# Fitting an Antibody to a Mixed Surface on Flavodoxin

A surface that mixes hydrophobic side chains, charged groups and exposed backbone poses a chemical problem: a binder must bury the nonpolar atoms without leaving the polar ones short of hydrogen bonds. Such a site on a flavodoxin from Eubacteriales was the target for an antibody Fv.

Target sequence: MLKCAIIYTSLNDNTRRLAEVMSQALPPGQCIYLGRPHSDALAADVIFWGNNAGDRSENTVDFYEKAMKANKIVVPYGDTCYGGGKDMYAIGGFANNVMSNAEKILRKAKE

Starting antibody: VH: EVQLVESGGGLVQPGGSLRLSCAASGFLFINYDMHWVRQAPGKGLEWVAATRVIDGTTTYADSVKGRFTISADTSKNTAYLQMNSLRAEDTAVYYCARSDPLYGHLFAYWGQGTLVTVSS VL: DIQMTQSPSSLSASVGDRVTITCRASQSVGNSLAWYQQKPGKAPKLLIYSASSLQSGVPSRFSGSRSGTDFTLTISSLQPEDFATYYCQQYSSGATFGQGTKVEIK

Folding the sequences together gives this model.
């Protein structure tokens, strides 16, 4: 079973709230990290990325670049992206749908 | 090496339809946004449409809303532009481009372009 | 709706000249401004992003600057391979390109 991490930056309380609802909507044990960017989150297969479009701090960019180079599936959510899961009532379904499809997508992309 | 290869351009009559393809390779397709940007002969660049591959979210320029549909197929690593109700002013080279969601609509990678000519 | 007004429409210059192209946004775009180079029959190539950041692999003779809503691309010493059309593009809200500046020899 693939694991996920849920990342938020401290720029938007709505994004943090969405992250908390998301973690509660996923099967127990599937979310291995919930919080700000941190190397522990790189153990996950899927990174839910909750970043206000304005946060370009070195730590945030460094974490994102590492996740992308490691071919983690990086999935934006929250109000500051131009799509994805931004609605508290839809965020659980969004996250579960991403996780249910991720194993096939990730394996095929590496072939 | 990131590669984007467009296909499907050609000659079509006004009111007709055409589907463009953009085959992507060298990167994890679902992590990026895919775009179409067009350039009429001798003219500048115009952004047309975008899709977020992971969730299928789409946006369109006003000039093409209701006529064009962008999509992506993760099993084929391919983005598409379905163009319906084509008009003479849609004549252009159509480029596909990739953007990184962190940076917004910033296009470091482009395909070679495919020509669409809408003429009687 | 953000409009990008680019000037001049074209210019003639010699190898070694300093070339300056300007672009004005109709409203604030912050530093979310890119410059592209396009040669005939080719896709655009990203030169500058974030108003002044040089894309990897782009020669250091290219530079970008911002003053409010006015943006400038400078080529410090024009080379033969720099004859091309240049576009600015805002990416603060969607993507809007300037109309382009054709840089011609002489």

Numbering runs sequentially along each chain, without an antibody numbering scheme. Every structure and outcome here came from computation, and none from measurement.

In the starting model, the first heavy-chain binding loop, CDR-H1, lay against target Met68 and the strand containing Ile73 and Val74. CDR-H2 met target Val75, Pro76, Tyr82 and Phe94, while CDR-H3 reached target Arg56 and Tyr64. A script made each mutant from the best design so far, called the parent sequence.

## 1. Heavy-chain R52M and P101G

Heavy-chain Arg52 rested against target Pro76 and Tyr82, and heavy-chain Pro101 also touched Pro76. The antibody carrying R52M and P101G outperformed the parent sequence in predicted binding, and both replacements were kept.

Met52 still touched target Pro76, while the Gly101 backbone hydrogen-bonded to target Trp49 and Tyr64. Heavy-chain Asp100 lost its bond to Tyr64, but heavy-chain Leu102 reached target Val61 and light-chain Ser32 bonded to target Arg56. Removing proline frees a backbone NH and loosens a loop, which may have helped, although neither replacement was tested alone.

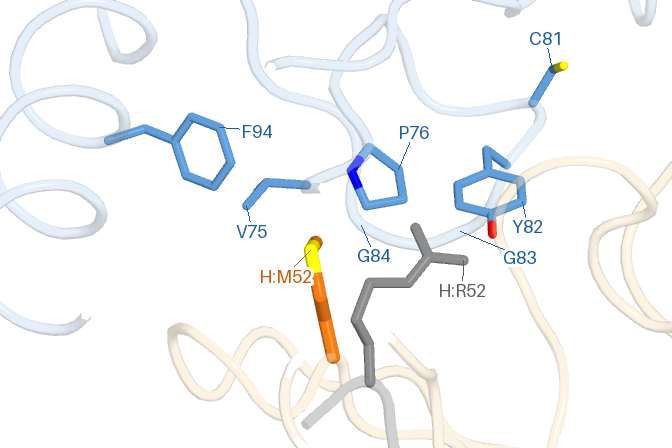
Heavy-chain R52M near target Pro76, Tyr82 and Phe94, with the old side chain gray, the new one orange and target residues blue. These views use one predicted model apiece and draw its polar contacts as dashes; only those that persist from model to model count as bonds in the text.

## 2. Heavy-chain T57K and L102F

Heavy-chain Thr57 only grazed target Gly84 and Lys86. Heavy-chain Leu102 lay against target Val61 and Tyr64, with its backbone bonded to Arg56. By the model's reckoning, the double mutant was a weaker binder than the parent sequence, and it was discarded.

Lys57 met target Tyr82, and Phe102 added packing against target Trp49, Arg56 and Thr60. However, heavy-chain Gly101 lost its backbone bonds, and heavy-chain Asn31 its packing against target Val74. The larger ring may have displaced the neighboring backbone.

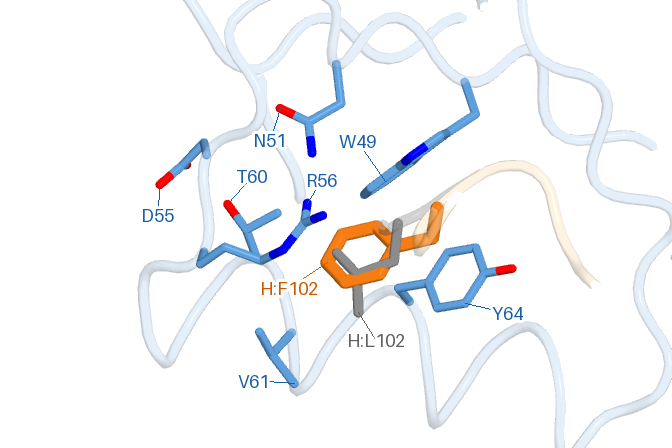
Heavy-chain L102F among target Trp49, Arg56, Thr60, Val61 and Tyr64.

## 3. Heavy-chain L28G and light-chain S92E

Heavy-chain Leu28 touched target Asn71, whereas light-chain Ser92 had no consistent partner. Together, L28G and S92E greatly impaired predicted binding, and neither was kept.

Neither new residue engaged the target steadily. Heavy-chain Met52 gained target Cys81, but the bonds from heavy-chain Gly101 to target Trp49 and from light-chain Ser32 to target Arg56 disappeared. Lost leucine packing, a looser loop or the added charge could each have been responsible.

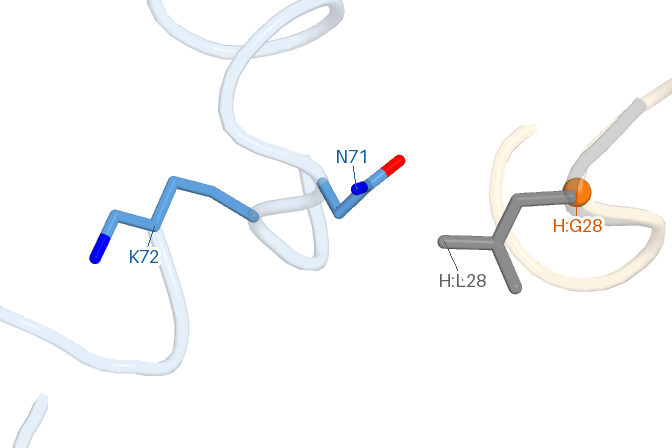
Heavy-chain L28G beside target Asn71 and Lys72.

## 4. Heavy-chain L102F

Heavy-chain Leu102, the partner of target Arg56, Val61 and Tyr64, was now replaced alone. With L102F, modelled binding dropped sharply, so leucine stayed.

The ring touched all of these residues and target Trp49, but its backbone no longer bonded to Arg56, and heavy-chain Gly101 lost its bond to Trp49. Extra bulk apparently cost backbone hydrogen bonds again. The milder loss in mutant 2 suggested that T57K had partly compensated there.

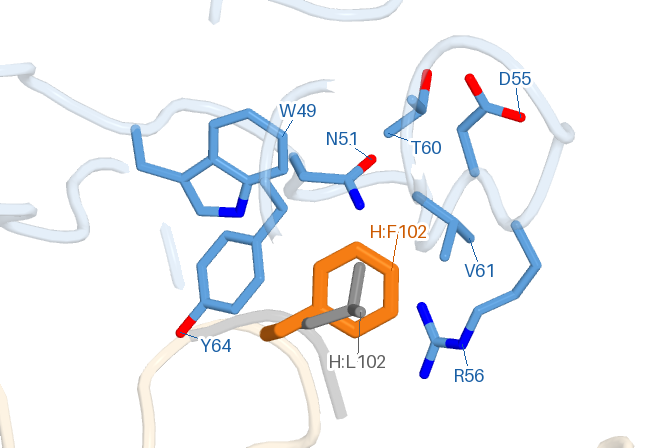
Heavy-chain L102F with target Trp49, Arg56, Val61 and Tyr64.

## 5. Heavy-chain I54L and H105V

Heavy-chain Ile54 touched target Val75 and bonded through its backbone to target Asn101, while heavy-chain His105 leaned on target Tyr82. In the double mutant, the antibody's predicted hold was far weaker, and the parent sequence stood.

The model found no reliable placement for this antibody. Altered branching at position 54 or loss of the histidine ring might have spoiled the fit, but the two could not be separated.

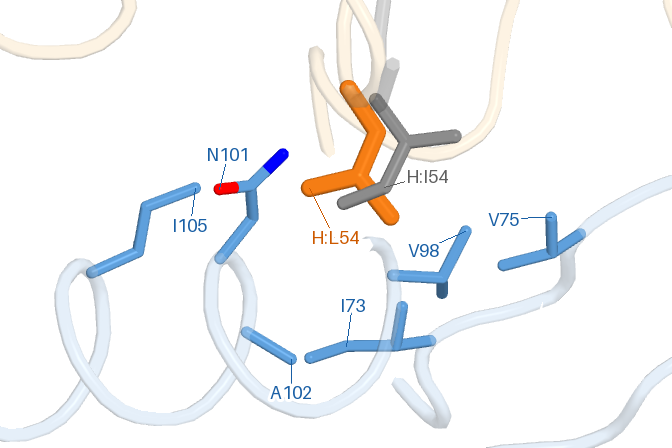
Heavy-chain I54L near target Val75, Val98 and Asn101.

## 6. Heavy-chain D100G and G101N

Heavy-chain Asp100 lay against target Tyr64, and the heavy-chain Gly101 backbone bonded to target Trp49 and Tyr64. The antibody carrying D100G and G101N fell far short of the parent sequence in computed binding and was set aside.

Gly100 made no lasting contact. The new asparagine bonded to target Tyr64 and the Val74 backbone and also touched Pro76, but heavy-chain Leu102 lost target Val61 and light-chain Ser32 lost target Arg56. Local gains may have come at the expense of the loop's overall fit.

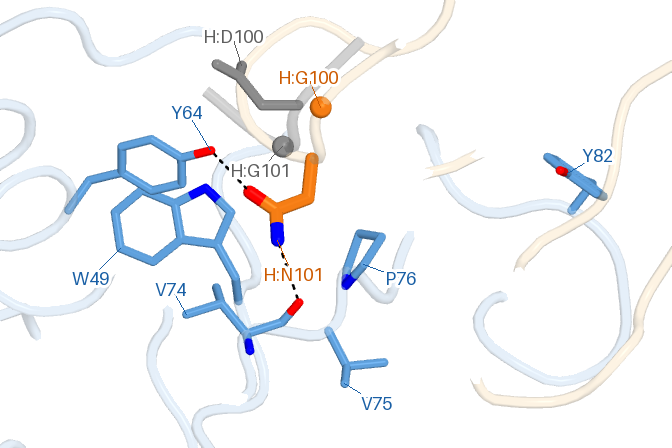
Heavy-chain D100G and G101N near target Trp49, Tyr64, Val74 and Pro76.

## 7. Heavy-chain I54M

Heavy-chain Ile54, in contact with target Val75 and Asn101, became methionine. The model rated the I54M mutant a far stronger binder, and it became the parent sequence.

Met54 kept the Val75 contact without the backbone bond to Asn101. The antibody shifted, heavy-chain Leu28 took over from Ile30 against target Ile73, and heavy-chain Gly101 lost its bond to target Trp49. These contacts did not readily explain so large a gain; perhaps a flexible, unbranched side chain better suited the hydrophobic surface between strand and helix.

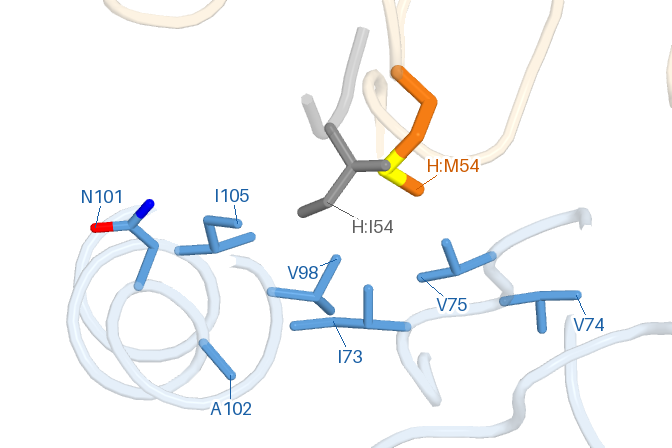
Heavy-chain I54M among target Ile73, Val75, Val98, Ala102 and Ile105.

## 8. Heavy-chain Y32F and Y103Q

Heavy-chain Tyr32 covered target Met68, and heavy-chain Tyr103 lay along target Arg56. Combining Y32F with Y103Q severely impaired predicted binding, so both tyrosines remained.

No dependable complex emerged. One replacement removed a hydroxyl and the other an aromatic ring that could interact favorably with arginine; either loss might have mattered.

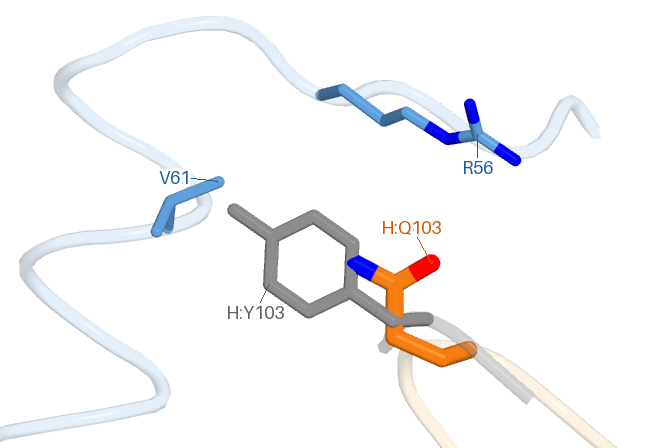
Heavy-chain Y103Q beside target Arg56 and Val61.

## 9. Heavy-chain N31F

Heavy-chain Asn31 touched target Met68 and hydrogen-bonded to the backbone of target Lys72 and Val74. When N31F was tried, binding fell steeply according to the model, and the replacement was rejected.

The antibody's position became too uncertain to assign contacts. Phenylalanine cannot reproduce an amide's hydrogen bonds, so it probably left the target backbone unsatisfied while crowding it.

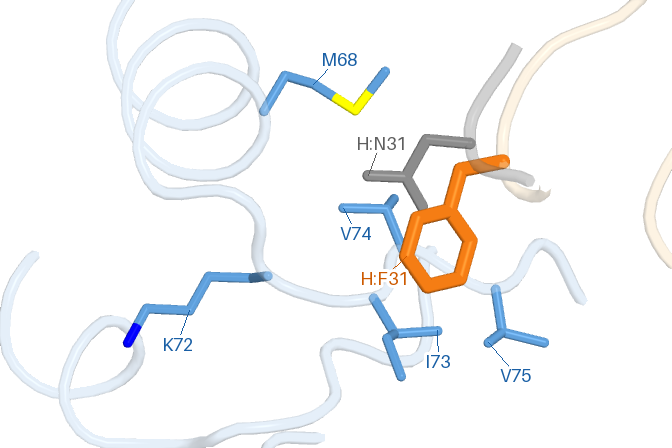
Heavy-chain N31F, laid onto the earlier design's pose, near target Met68, Lys72 and Val74.

## 10. Heavy-chain D100S

Heavy-chain Asp100, still resting against target Tyr64, became serine. In the D100S mutant, the predicted hold on the target was essentially unchanged, and aspartate was retained.

Ser100 touched the same tyrosine, suggesting that this position did not require a negative charge.

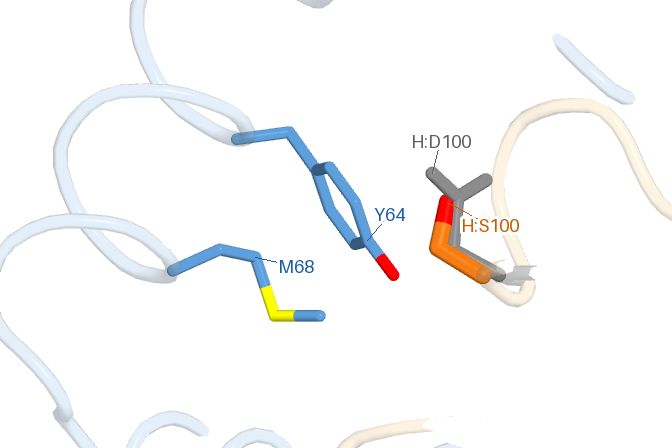
Heavy-chain D100S beside target Tyr64 and Met68.

## 11. Heavy-chain Y32W

Heavy-chain Tyr32, against target Met68, was enlarged to tryptophan. The antibody carrying Y32W greatly underperformed the parent sequence in predicted binding and was dropped.

Trp32 still touched Met68, and heavy-chain Asn31 even gained target Ile73. The contacts did not account for the loss.

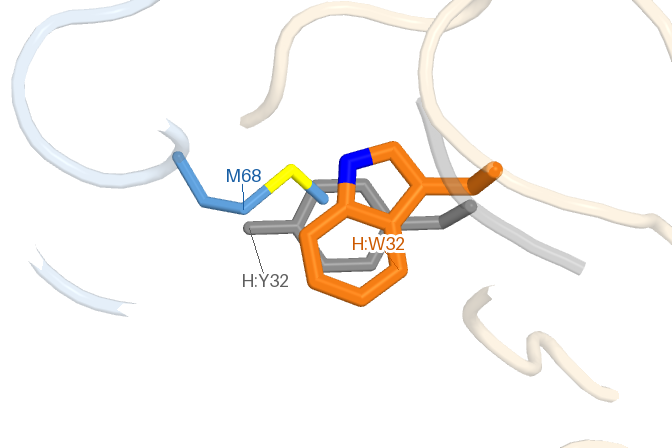
Heavy-chain Y32W beside target Met68.

## 12. Heavy-chain Y32N

The same heavy-chain tyrosine over target Met68 was next shortened to asparagine. By the model's estimate, Y32N gave a much weaker binder than the parent sequence, which was kept.

No binding arrangement could be predicted with confidence. Since both a larger aromatic and a smaller polar residue fared poorly, the position probably depended on tyrosine's particular shape, and possibly on its hydroxyl.

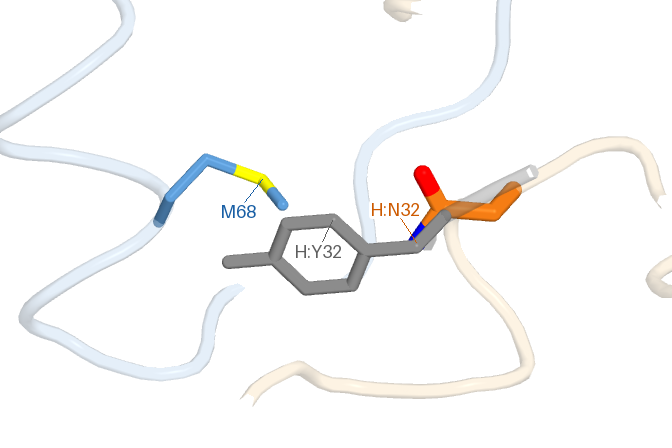
Heavy-chain Y32N beside target Met68.

## 13. Light-chain S32Q

Light-chain Ser32 hydrogen-bonded to target Arg56. Lengthening it through S32Q impaired predicted binding, and serine stayed.

Gln32 bonded to the same arginine, so the contacts offered no explanation. Immobilizing a longer side chain may have cost more entropy for the same interaction.

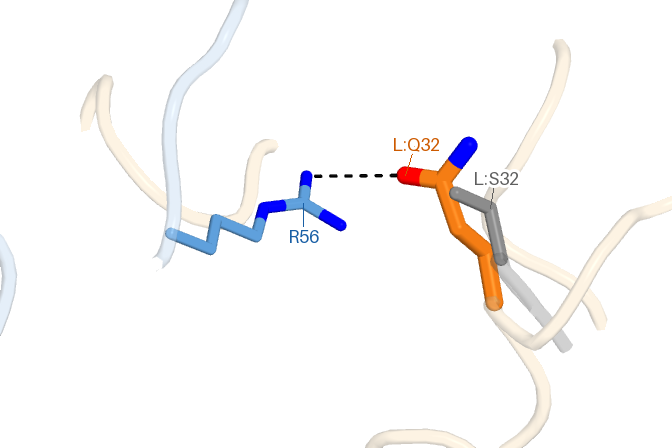
Light-chain S32Q beside target Arg56.

## 14. Heavy-chain N31W and L102V

Heavy-chain Asn31 bonded to the target backbone at Lys72 and Val74, while heavy-chain Leu102 met target Arg56, Val61 and Tyr64. With N31W and L102V, modelled binding dropped far below that of the parent sequence, and neither was adopted.

The model did not settle on a convincing complex. Losing the amide was a plausible cause, as with N31F, although the shorter valine could also have contributed.

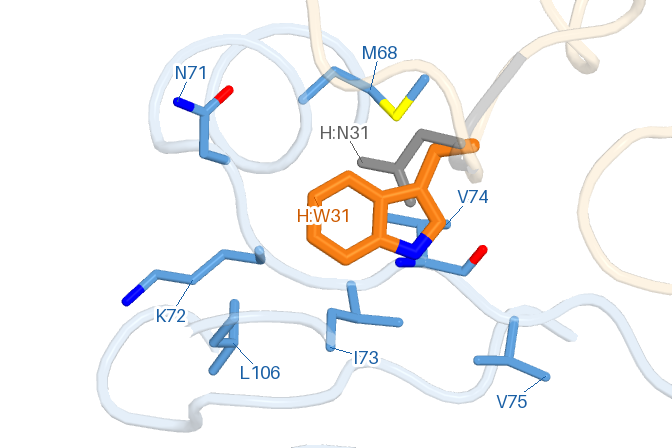
Heavy-chain N31W, superimposed on the earlier design's pose, near target Met68, Lys72, Ile73 and Val74.

## 15. Heavy-chain D55A

Heavy-chain Asp55 made only glancing contact with target Tyr82. In the D55A mutant, the antibody's predicted hold was stronger, and the replacement was kept.

Ala55 settled against target Phe94 as the antibody shifted. Heavy-chain Ile30 and Asn31 replaced Leu28 against target Ile73, and heavy-chain Met52 picked up packing against target Pro76. Removing an unpaired carboxylate probably lowered the cost of excluding water from this hydrophobic patch.

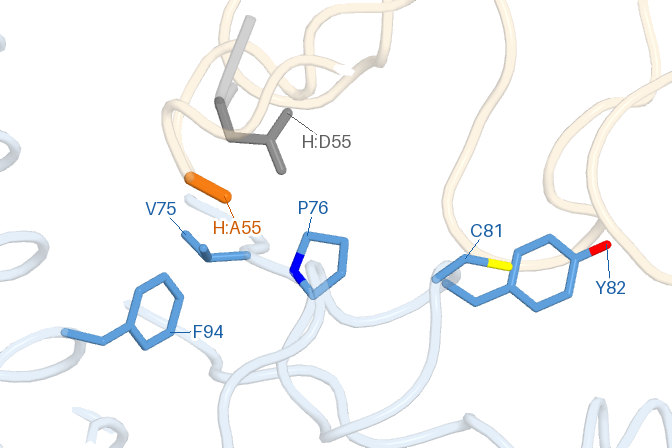
Heavy-chain D55A near target Val75, Pro76, Tyr82 and Phe94.

## The resulting design and the target's preferences

The best design combined heavy-chain R52M, I54M, D55A and P101G. It was predicted to bind far better than the starting antibody, with a confidently modelled interface.

Final antibody: VH: EVQLVESGGGLVQPGGSLRLSCAASGFLFINYDMHWVRQAPGKGLEWVAATMVMAGTTTYADSVKGRFTISADTSKNTAYLQMNSLRAEDTAVYYCARSDGLYGHLFAYWGQGTLVTVSS VL: DIQMTQSPSSLSASVGDRVTITCRASQSVGNSLAWYQQKPGKAPKLLIYSASSLQSGVPSRFSGSRSGTDFTLTISSLQPEDFATYYCQQYSSGATFGQGTKVEIK

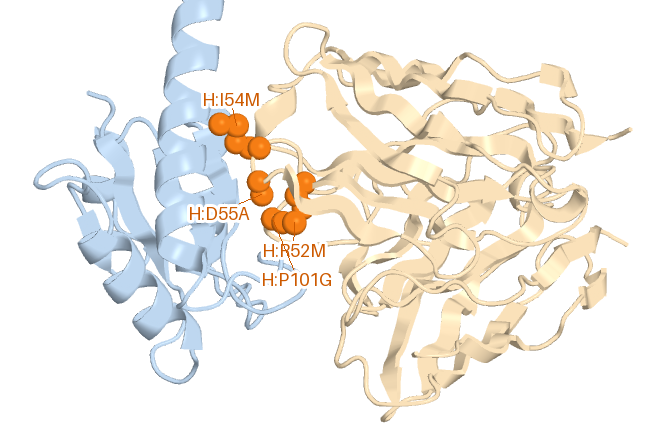
The final complex, with the target pale blue, the antibody pale orange and side chains that differ from the start as orange spheres.

The predictions favored nonpolar side chains in CDR-H2. Flexible heavy-chain Met54, the largest isolated gain, finally lay among target Ile73, Val75, Val98, Asn101, Ala102 and Ile105, with the small heavy-chain Ala55 against target Phe94. Heavy-chain Met52 covered target Pro76 and Tyr82 through Gly84, although its benefit was never separated from that of Gly101.

Elsewhere, they favored compact hydrogen-bonding partners: heavy-chain Asn31 for the target backbone at Lys72 and Val74, heavy-chain Gly101 for target Trp49 and Tyr64, and light-chain Ser32 for target Arg56. Packing was best served by heavy-chain Tyr32 on target Met68 and the aliphatic heavy-chain Leu102 on target Val61 and Tyr64. Heavy-chain position 100 accepted aspartate or serine, while the case for keeping heavy-chain Leu28, Tyr103 and His105 rested only on double mutants.

The predictions argued against aromatic bulk at heavy-chain positions 31 and 102, resizing heavy-chain Tyr32, lengthening light-chain Ser32, and leaving a carboxylate at heavy-chain position 55.